The target is a DUF3263 domain-containing protein from Gordonia.

Target sequence: MNDATELVAYAESWYRYGGGDPDDILVRFGLTEVAYFTRLREALSTDTTLDPAVRDAIDEVASRRIDAGPGHAMPA

Starting minibinder sequence: MESEMELKFKIQKEVYREYRPEVKEVRAAILRLNDSEGSDEERKRAFRSRIYPIIESEIERRLAEAQAQ

Predicted starting complex, target first:
């Protein structure tokens, strides 16, 4: 399984909960929060396997996490 | 109850809180490697390997306990 598939699978699990804990993302993928969500949006743009509504919801979360910047986007 | 993920979310928050000093050290090490050397993936993996299996094991163990109730 390549990185893009793993990034998307993780997002499927966590998008309803704000997209994932920044520490969990760093430990799992070695990526900063912004780097992960940037790569996630790239992966979503070429993904054909997700339900479009889920893809759109994940993309919105990713956009919000990128716009908020590192360390401030994590809800409780 | 409908949410295995709701339980997992709760448990994950607890585990990361309990392991916060260790996680902060691993985070700092990874961020430093991301800044200072191009592709040092083996060192980054080594730092993550110190903590990720422990955290993952603990989350899975607590989740299994919660679901058995």
């Amino acid at each position: 399984m390549n990185d893009a598939t793993e990034l998307v699978a993780y997002a499927e699990s966590w998008y309803r909960y704000g997209g994932g804990d920044p520490d969990d993302i760093l430990v799992r993928f070695g990526l900063t929060e912004v780097a992960y969500f940037t790569r996630l949006r790239e992966a979503l743009s070429t993904d054909t396997t997700l339900d479009p509504a889920v893809r759109d919801a994940i993309d919105e979360v990713a956009s919000r996490r990128i716009d908020a910047g590192p360390g401030h986007a994590m809800p409780a | 109850m409908e949410s295995e993920m709701e339980l997992k979310f709760k448990i994950q928050k607890e585990v990361y809180r309990e392991y916060r000093p260790e996680v902060k050290e691993v985070r700092a090490a990874i961020l430093r490697l991301n800044d200072s050397e191009g592709s040092d993936e083996e060192r980054k993996r080594a730092f993550r390997s110190r903590i990720y299996p422990i955290i993952e094991s603990e989350i899975e163990r607590r989740l299994a306990e919660a679901q058995a109730q």

All structures and binding outcomes here are computed predictions, with no affinity measurements behind them.

Round 1 combines Met5Tyr, Glu6Val and Arg27Phe in the binder's first helix, and the set is predicted to impair binding. In the starting design, Met5 rests against target Ser13, Trp14 and Tyr17, Glu6 grazes target Tyr17, and Arg27 lies against target Leu26. The variant cannot be placed reliably on the target, so its contacts are unknown. The two new rings may fit poorly where flexible chains sat, but no single mutation can be blamed.

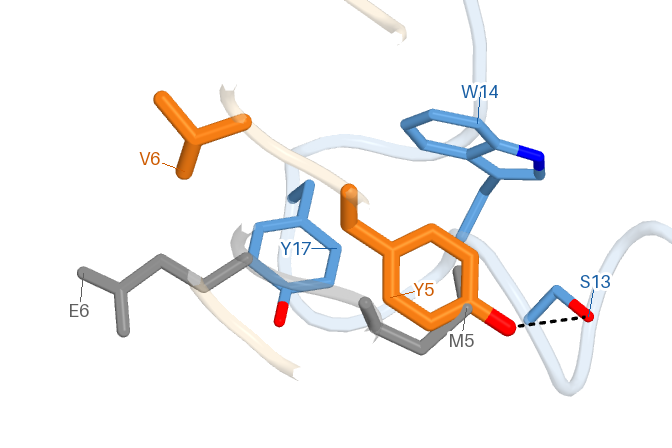
Met5Tyr and Glu6Val near target Ser13, Trp14 and Tyr17, with old side chains in gray, new ones in orange and target residues in blue. Throughout, dashed lines are the polar contacts of just the one model drawn; the text counts only contacts that most of the models share.

Round 2 tests Gln12Lys, also in the first helix, which is predicted to be harmless but no improvement. Gln12 packs against target Trp14 and Asp24 and hydrogen-bonds to the aspartate. Lysine keeps the packing and replaces the hydrogen bond with a salt bridge, but it also puts a positive charge near target Arg28. The attraction and repulsion may roughly cancel.

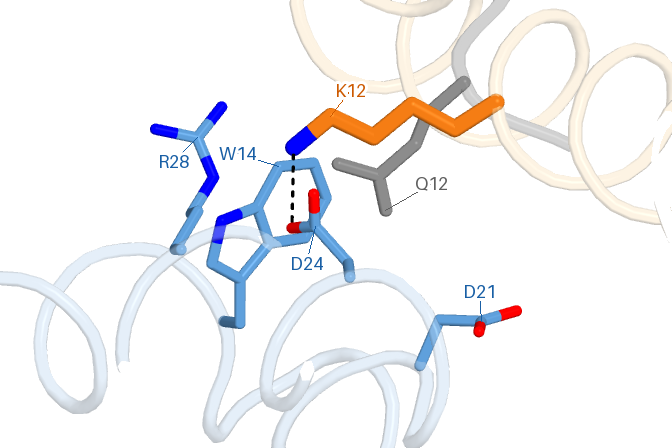
Gln12Lys with target Trp14, Asp21, Asp24 and Arg28.

In round 3, Tyr16Leu in the first helix and Asn34Glu in a loop together score level with the starting design. Tyr16 lies against target Asp23 and Asp24 and forms a hydrogen bond with Asp24. Leucine cannot make that bond, but it packs against both aspartates and reaches target Asp21. Glu34 brushes target Thr32, whereas the asparagine had no consistent contact, and binder Val26 gains contact with target Leu26. The added packing may make up for the lost bond.

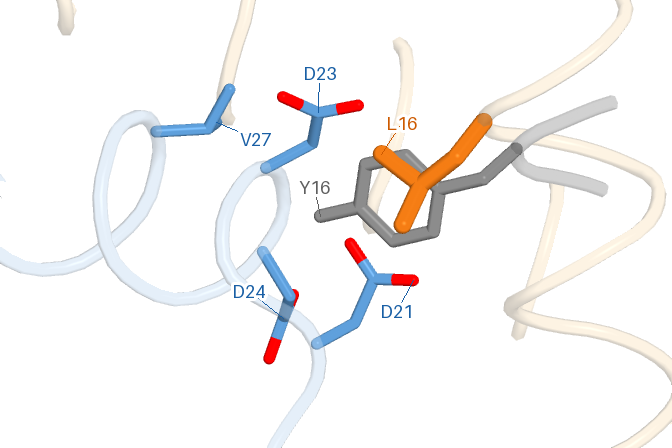
Tyr16Leu with target Asp21, Asp23, Asp24 and Val27.

Round 4 introduces Ser3Asn, Glu6Asp and Phe9Met, and the calculation has no clear preference between this variant and the starting design. Each replacement does much the same job as the original. Binder position 3, in the loop before the first helix, still hydrogen-bonds to target Tyr17, position 6 still grazes that ring, and position 9 still packs against target Trp14 and Tyr17. Binder Gln12 loses its contact with target Trp14.

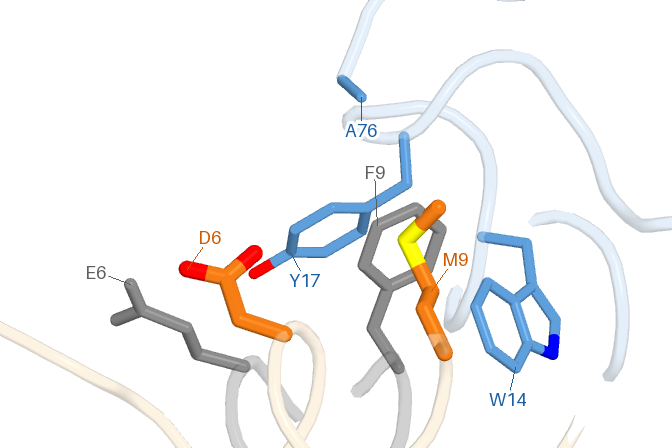
Phe9Met and Glu6Asp with target Trp14, Tyr17 and Ala76.

Met5Pro and Phe9Gly, paired in round 5, are disfavored by the calculation. Both original side chains cover target Trp14 and Tyr17, and the variant has no dependable bound arrangement. Glycine removes the side chain at position 9 altogether and tends to destabilize a helix, while proline offers less reach than methionine. Stripping so much cover from the target's aromatic rings is a plausible cause.

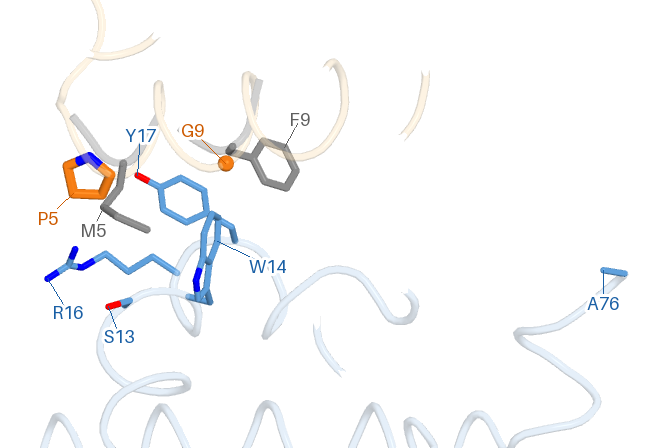
Met5Pro and Phe9Gly with target Ser13, Trp14, Arg16, Tyr17 and Ala76.

Round 6 makes Glu6His and Gln12Trp, and the result scores below the starting design. Glu6 has only a marginal contact with target Tyr17, whereas Gln12 sits against target Trp14 and hydrogen-bonds to target Asp24. No trustworthy complex emerges. Tryptophan may be too bulky for a site that accepts glutamine and lysine, although the histidine could also contribute.

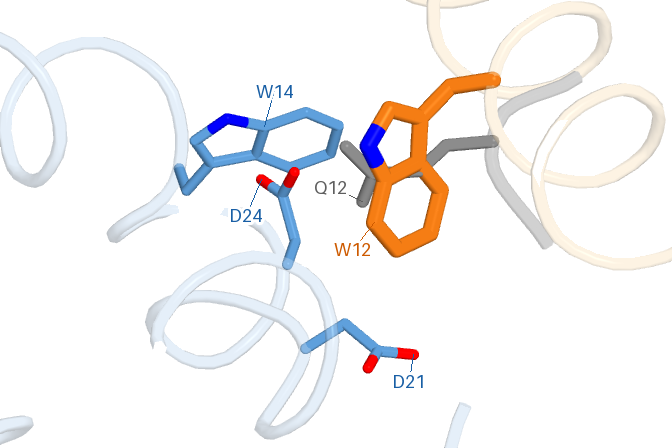
Gln12Trp with target Trp14, Asp21 and Asp24.

In round 7, Phe9Met alone is predicted to improve binding, and the variant becomes the best design so far. Methionine contacts the same target residues as phenylalanine, Trp14 and Tyr17, so the identity of its partners does not explain the gain. Its flexible, sulfur-containing chain may settle against the two rings more easily than a third rigid ring does. The same mutation brought no net predicted gain in round 4, which suggests that Ser3Asn, Glu6Asp or both offset it there.

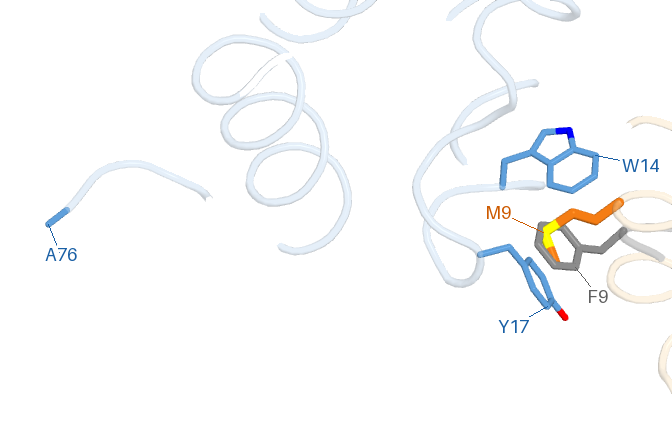
Phe9Met with target Trp14, Tyr17 and Ala76.

Round 8 adds Gln12Ile in the first helix and Tyr52Leu in the second, a pair predicted to be advantageous. Isoleucine gives up the hydrogen bond to target Asp24 but packs against target Trp14, Asp21 and Asp24. Leucine keeps the tyrosine's contacts with target Val27 and Arg28. Elsewhere, binder Lys8 is no longer close to the like charge of target Arg28, and binder Arg27 loses a salt bridge to target Asp23. Compact nonpolar packing and reduced repulsion may outweigh the lost polar bonds, though the two mutations' shares cannot be separated. Both are carried forward.

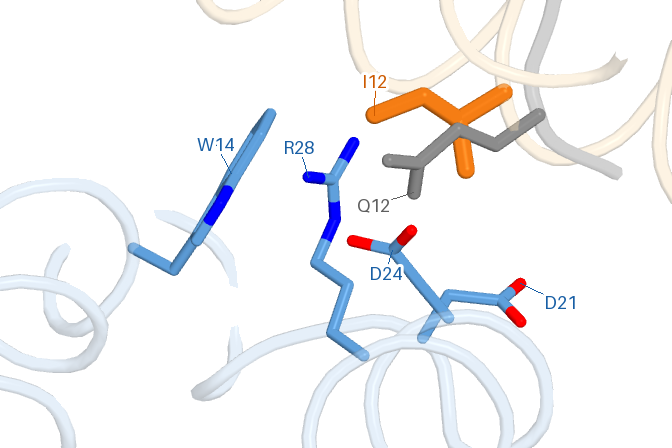
Gln12Ile with target Trp14, Asp21, Asp24 and Arg28.

Glu6Ile, Arg48Gln and Ile59Trp make up round 9 and are predicted to be severely damaging. In the best design so far, Glu6 packs against target Tyr17, and Ile59, in the second helix, just reaches target Arg28. Arg48, on that same helix, hydrogen-bonds to the backbone of target Val27 and lies against target Val27, Phe29 and Gly30. The variant yields no reliable model of the complex, leaving it unclear which change matters.

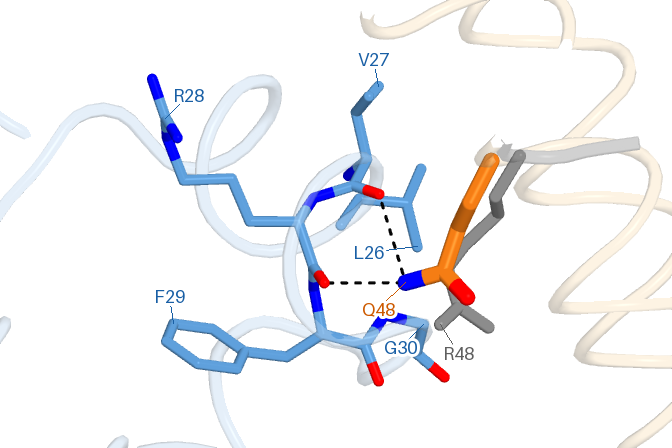
Arg48Gln with target Leu26, Val27, Arg28, Phe29 and Gly30.

Round 10 brings together Met5Pro, Lys44Gly and Phe47Ala, and the variant scores far above the best design so far. All three are kept. Proline retains only the contact with target Tyr17, giving up those that methionine made with target Ser13 and Trp14. Loop residue Lys44 only skimmed target Gly30, and neither Gly44 nor either residue at position 47, in the second helix, contacts the target consistently.

These direct contacts do not account for the gain, but two salt bridges appear elsewhere: binder Arg27 with target Asp23, and binder Glu41 with target Arg39. The smaller side chains may let the loop and helices settle differently. Proline is also easiest to accommodate near the start of a helix, and its presence here points toward Phe9Gly as the likelier liability in round 5.

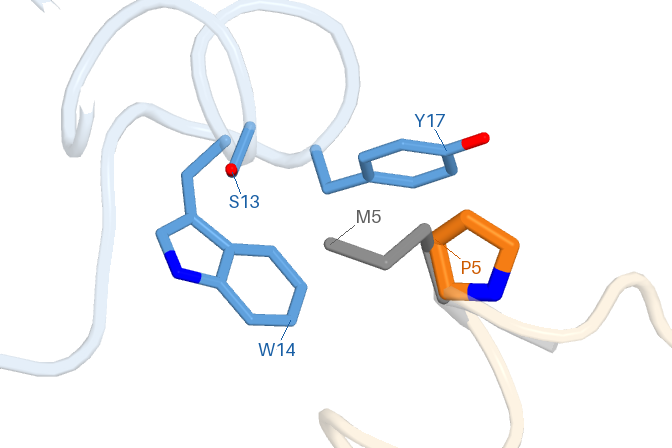
Met5Pro with target Ser13, Trp14 and Tyr17.

In round 11, Ser3Asn, Pro5Phe and Arg48Leu are predicted to impair binding greatly. Asn3 hydrogen-bonds to target Tyr17, which the serine now only grazes. Phe5 adds target Ser13 to the Tyr17 contact, and binder Ile55 gains packing on target Val27. Leu48, however, touches only target Val27, losing the arginine's contact with target Gly30 and its hydrogen bonds to the backbone of target Val27 and Arg28. The salt bridge from binder Glu41 to target Arg39 also disappears. A leucine side chain cannot donate hydrogen bonds to backbone carbonyls, which makes position 48 a likely, though unproven, source of the loss.

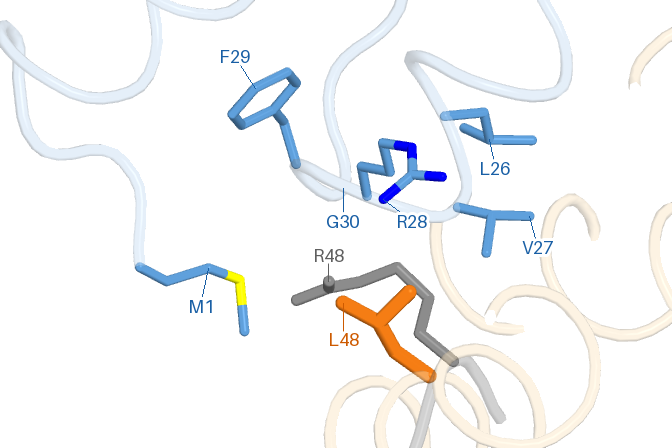
Arg48Leu with target Met1, Leu26, Val27, Arg28, Phe29 and Gly30.

Round 12 pairs Lys8Glu with Leu31Ile, both in the first helix, and is predicted to be harmful. Glu8 packs against target Trp14 as the lysine did, Ile31 loses the leucine's faint contact with target Thr32, and binder Glu41 again parts from target Arg39. These changes offer no clear explanation. An added negative charge may be unwelcome against this aspartate-rich face, and the β-branched isoleucine may suit the helix less well.

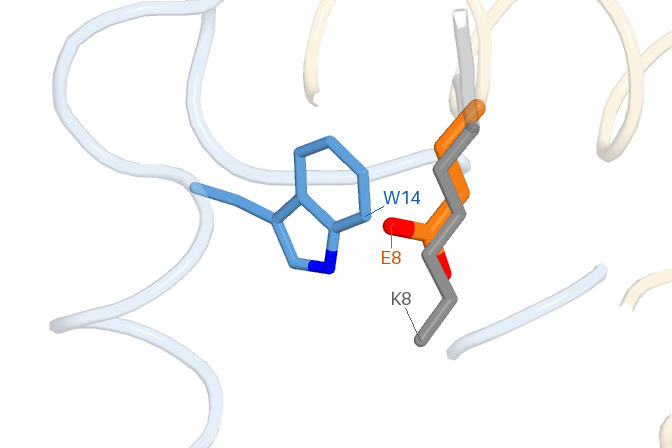
Lys8Glu with target Trp14.

Met9Leu, Tyr16Gln and Ile51Met, the mutations of round 13, are strongly disfavored by the calculation. Beforehand, Met9 packs against target Trp14 and Gly20, and Tyr16 spans target Asp23, Asp24 and Val27 while hydrogen-bonding to Asp24. Ile51, in the second helix, lightly touches target Val27. The variant's placement is too uncertain to give new contacts. Branched leucine may not follow methionine's path along the tryptophan, and glutamine offers less nonpolar surface than tyrosine, but neither effect is isolated.

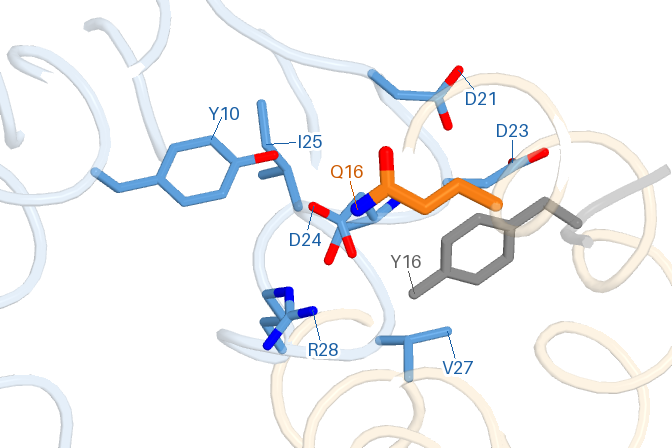
Tyr16Gln, with the variant laid onto the earlier design's pose, beside target Tyr10, Asp21, Asp23, Asp24, Ile25, Val27 and Arg28.

Round 14 tests Glu41Gln with Arg48Gln, and the pair is predicted to be tolerated, leaving the best design so far in place. Gln41 loses the glutamate's contact with target Met1 and its salt bridge to target Arg39. Gln48 gives up packing on target Val27 and Gly30, but its amide keeps the hydrogen bonds to the backbone of target Val27 and Arg28. This suggests that donating hydrogen bonds matters more than charge at position 48, and that the mutations accompanying Arg48Gln contributed to the outcome of round 9.

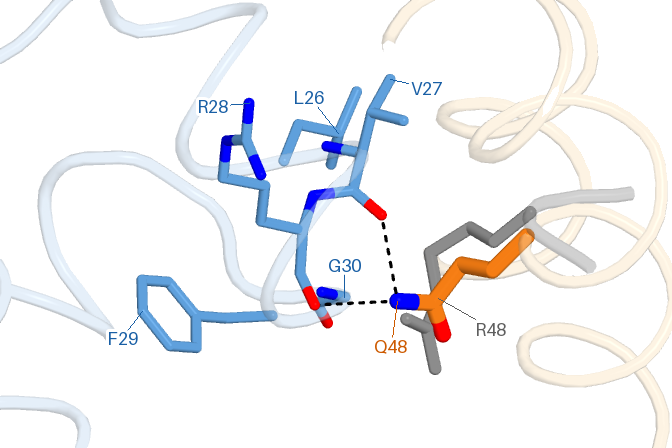
Arg48Gln with target Leu26, Val27, Arg28, Phe29 and Gly30.

With Tyr16Leu, Arg48Leu and Leu52Lys, the round 15 variant scores far below the best design so far. Leu16 loses the hydrogen bond to target Asp24 and the contact with target Val27. Leu48 packs against target Leu26 and Val27 but makes no backbone hydrogen bonds. Lys52 keeps the packing on target Val27 and Arg28 and bonds to the arginine's backbone.

Contacts along the first helix also shift. Binder Pro5 reaches target Trp14, and binder Met9 and Lys13 pack against target Asp21, while binder Ile12 leaves both target residues and Lys13 loses its salt bridge to Asp21. Because Tyr16Leu was part of a neutral pair in round 3, suspicion falls more on Arg48Leu, which this variant shares with round 11, and on a lysine beside target Arg28.

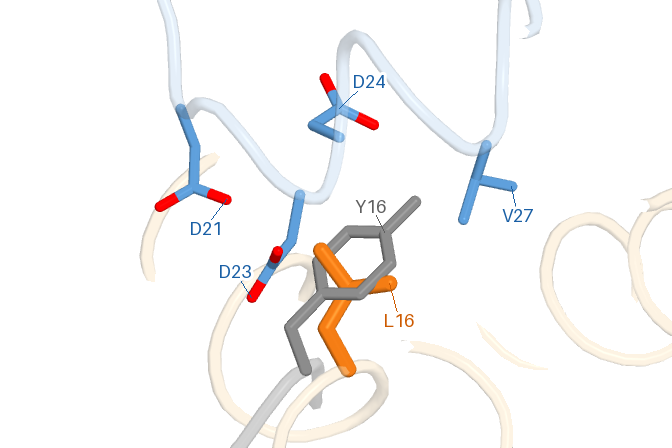
Tyr16Leu with target Asp21, Asp23, Asp24 and Val27.

Round 16 combines Ile30Val in the first helix with Glu41Gln in the loop. The pair is predicted to be helpful, and both mutations are retained. Valine keeps isoleucine's contacts with target Leu26 and Gly30 using one less carbon. Gln41 trades the contact with target Met1 and the salt bridge to target Arg39 for a slight touch on target Asn2. The contacts give no clear reason for the gain, but they show that a salt bridge from position 41 is dispensable in the model.

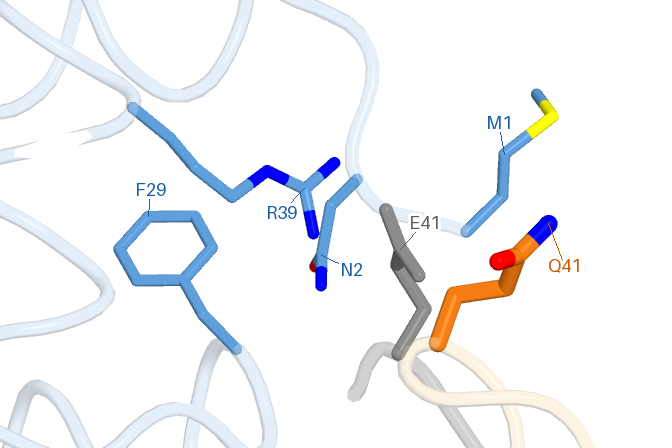
Glu41Gln with target Met1, Asn2, Phe29 and Arg39.

The round 16 variant is the best overall, with a confidently modelled interface and predicted binding far above that of the starting design. It carries Met5Pro, Phe9Met, Gln12Ile, Ile30Val, Glu41Gln, Lys44Gly, Phe47Ala and Tyr52Leu.

Final sequence: MESEPELKMKIIKEVYREYRPEVKEVRAAVLRLNDSEGSDQERGRAARSRILPIIESEIERRLAEAQAQ

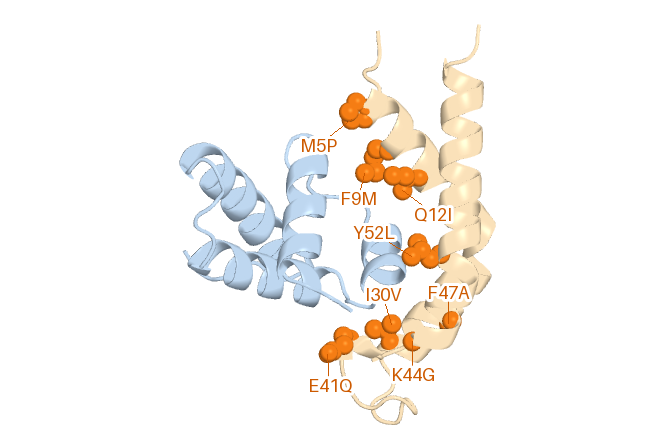
The whole final complex, with the target in pale blue, the binder in pale orange and the side chains that differ from the start as orange spheres.

Against this target, the predictions favor moderately sized nonpolar side chains along the binder's first helix. Binder Pro5 and Glu6 meet target Tyr17, while Lys8, Met9 and Ile12 cover target Trp14. Methionine at position 9 has the clearest support, as the only mutation favored on its own. Binder Tyr16 bridges target Asp23, Asp24 and Val27, although leucine appears acceptable there in one background. Target Leu26 and Val27 take aliphatic packing, the former from binder Val26 and Val30 and the latter from binder Ile51 and Leu52.

Complementary charges surround this packing in the final model. Binder Lys13 and Arg27 pair with target Asp21 and Asp23, and binder Asp40 and Glu56 pair with target Arg39 and Arg28. At binder position 48, the predictions favor arginine or glutamine over leucine, possibly because they can bond to the target backbone, although Arg48 shows only packing on target Val27 and Gly30 in the final model. Small residues at binder positions 44 and 47 accompany the largest predicted gain.

The predictions argue against large rings at binder positions 5 and 12, glycine at 9, an acidic residue at 8, leucine at 48 and lysine at 52. Each of these comes from a round with several mutations, so they are cautions about combinations more than proven effects of single residues.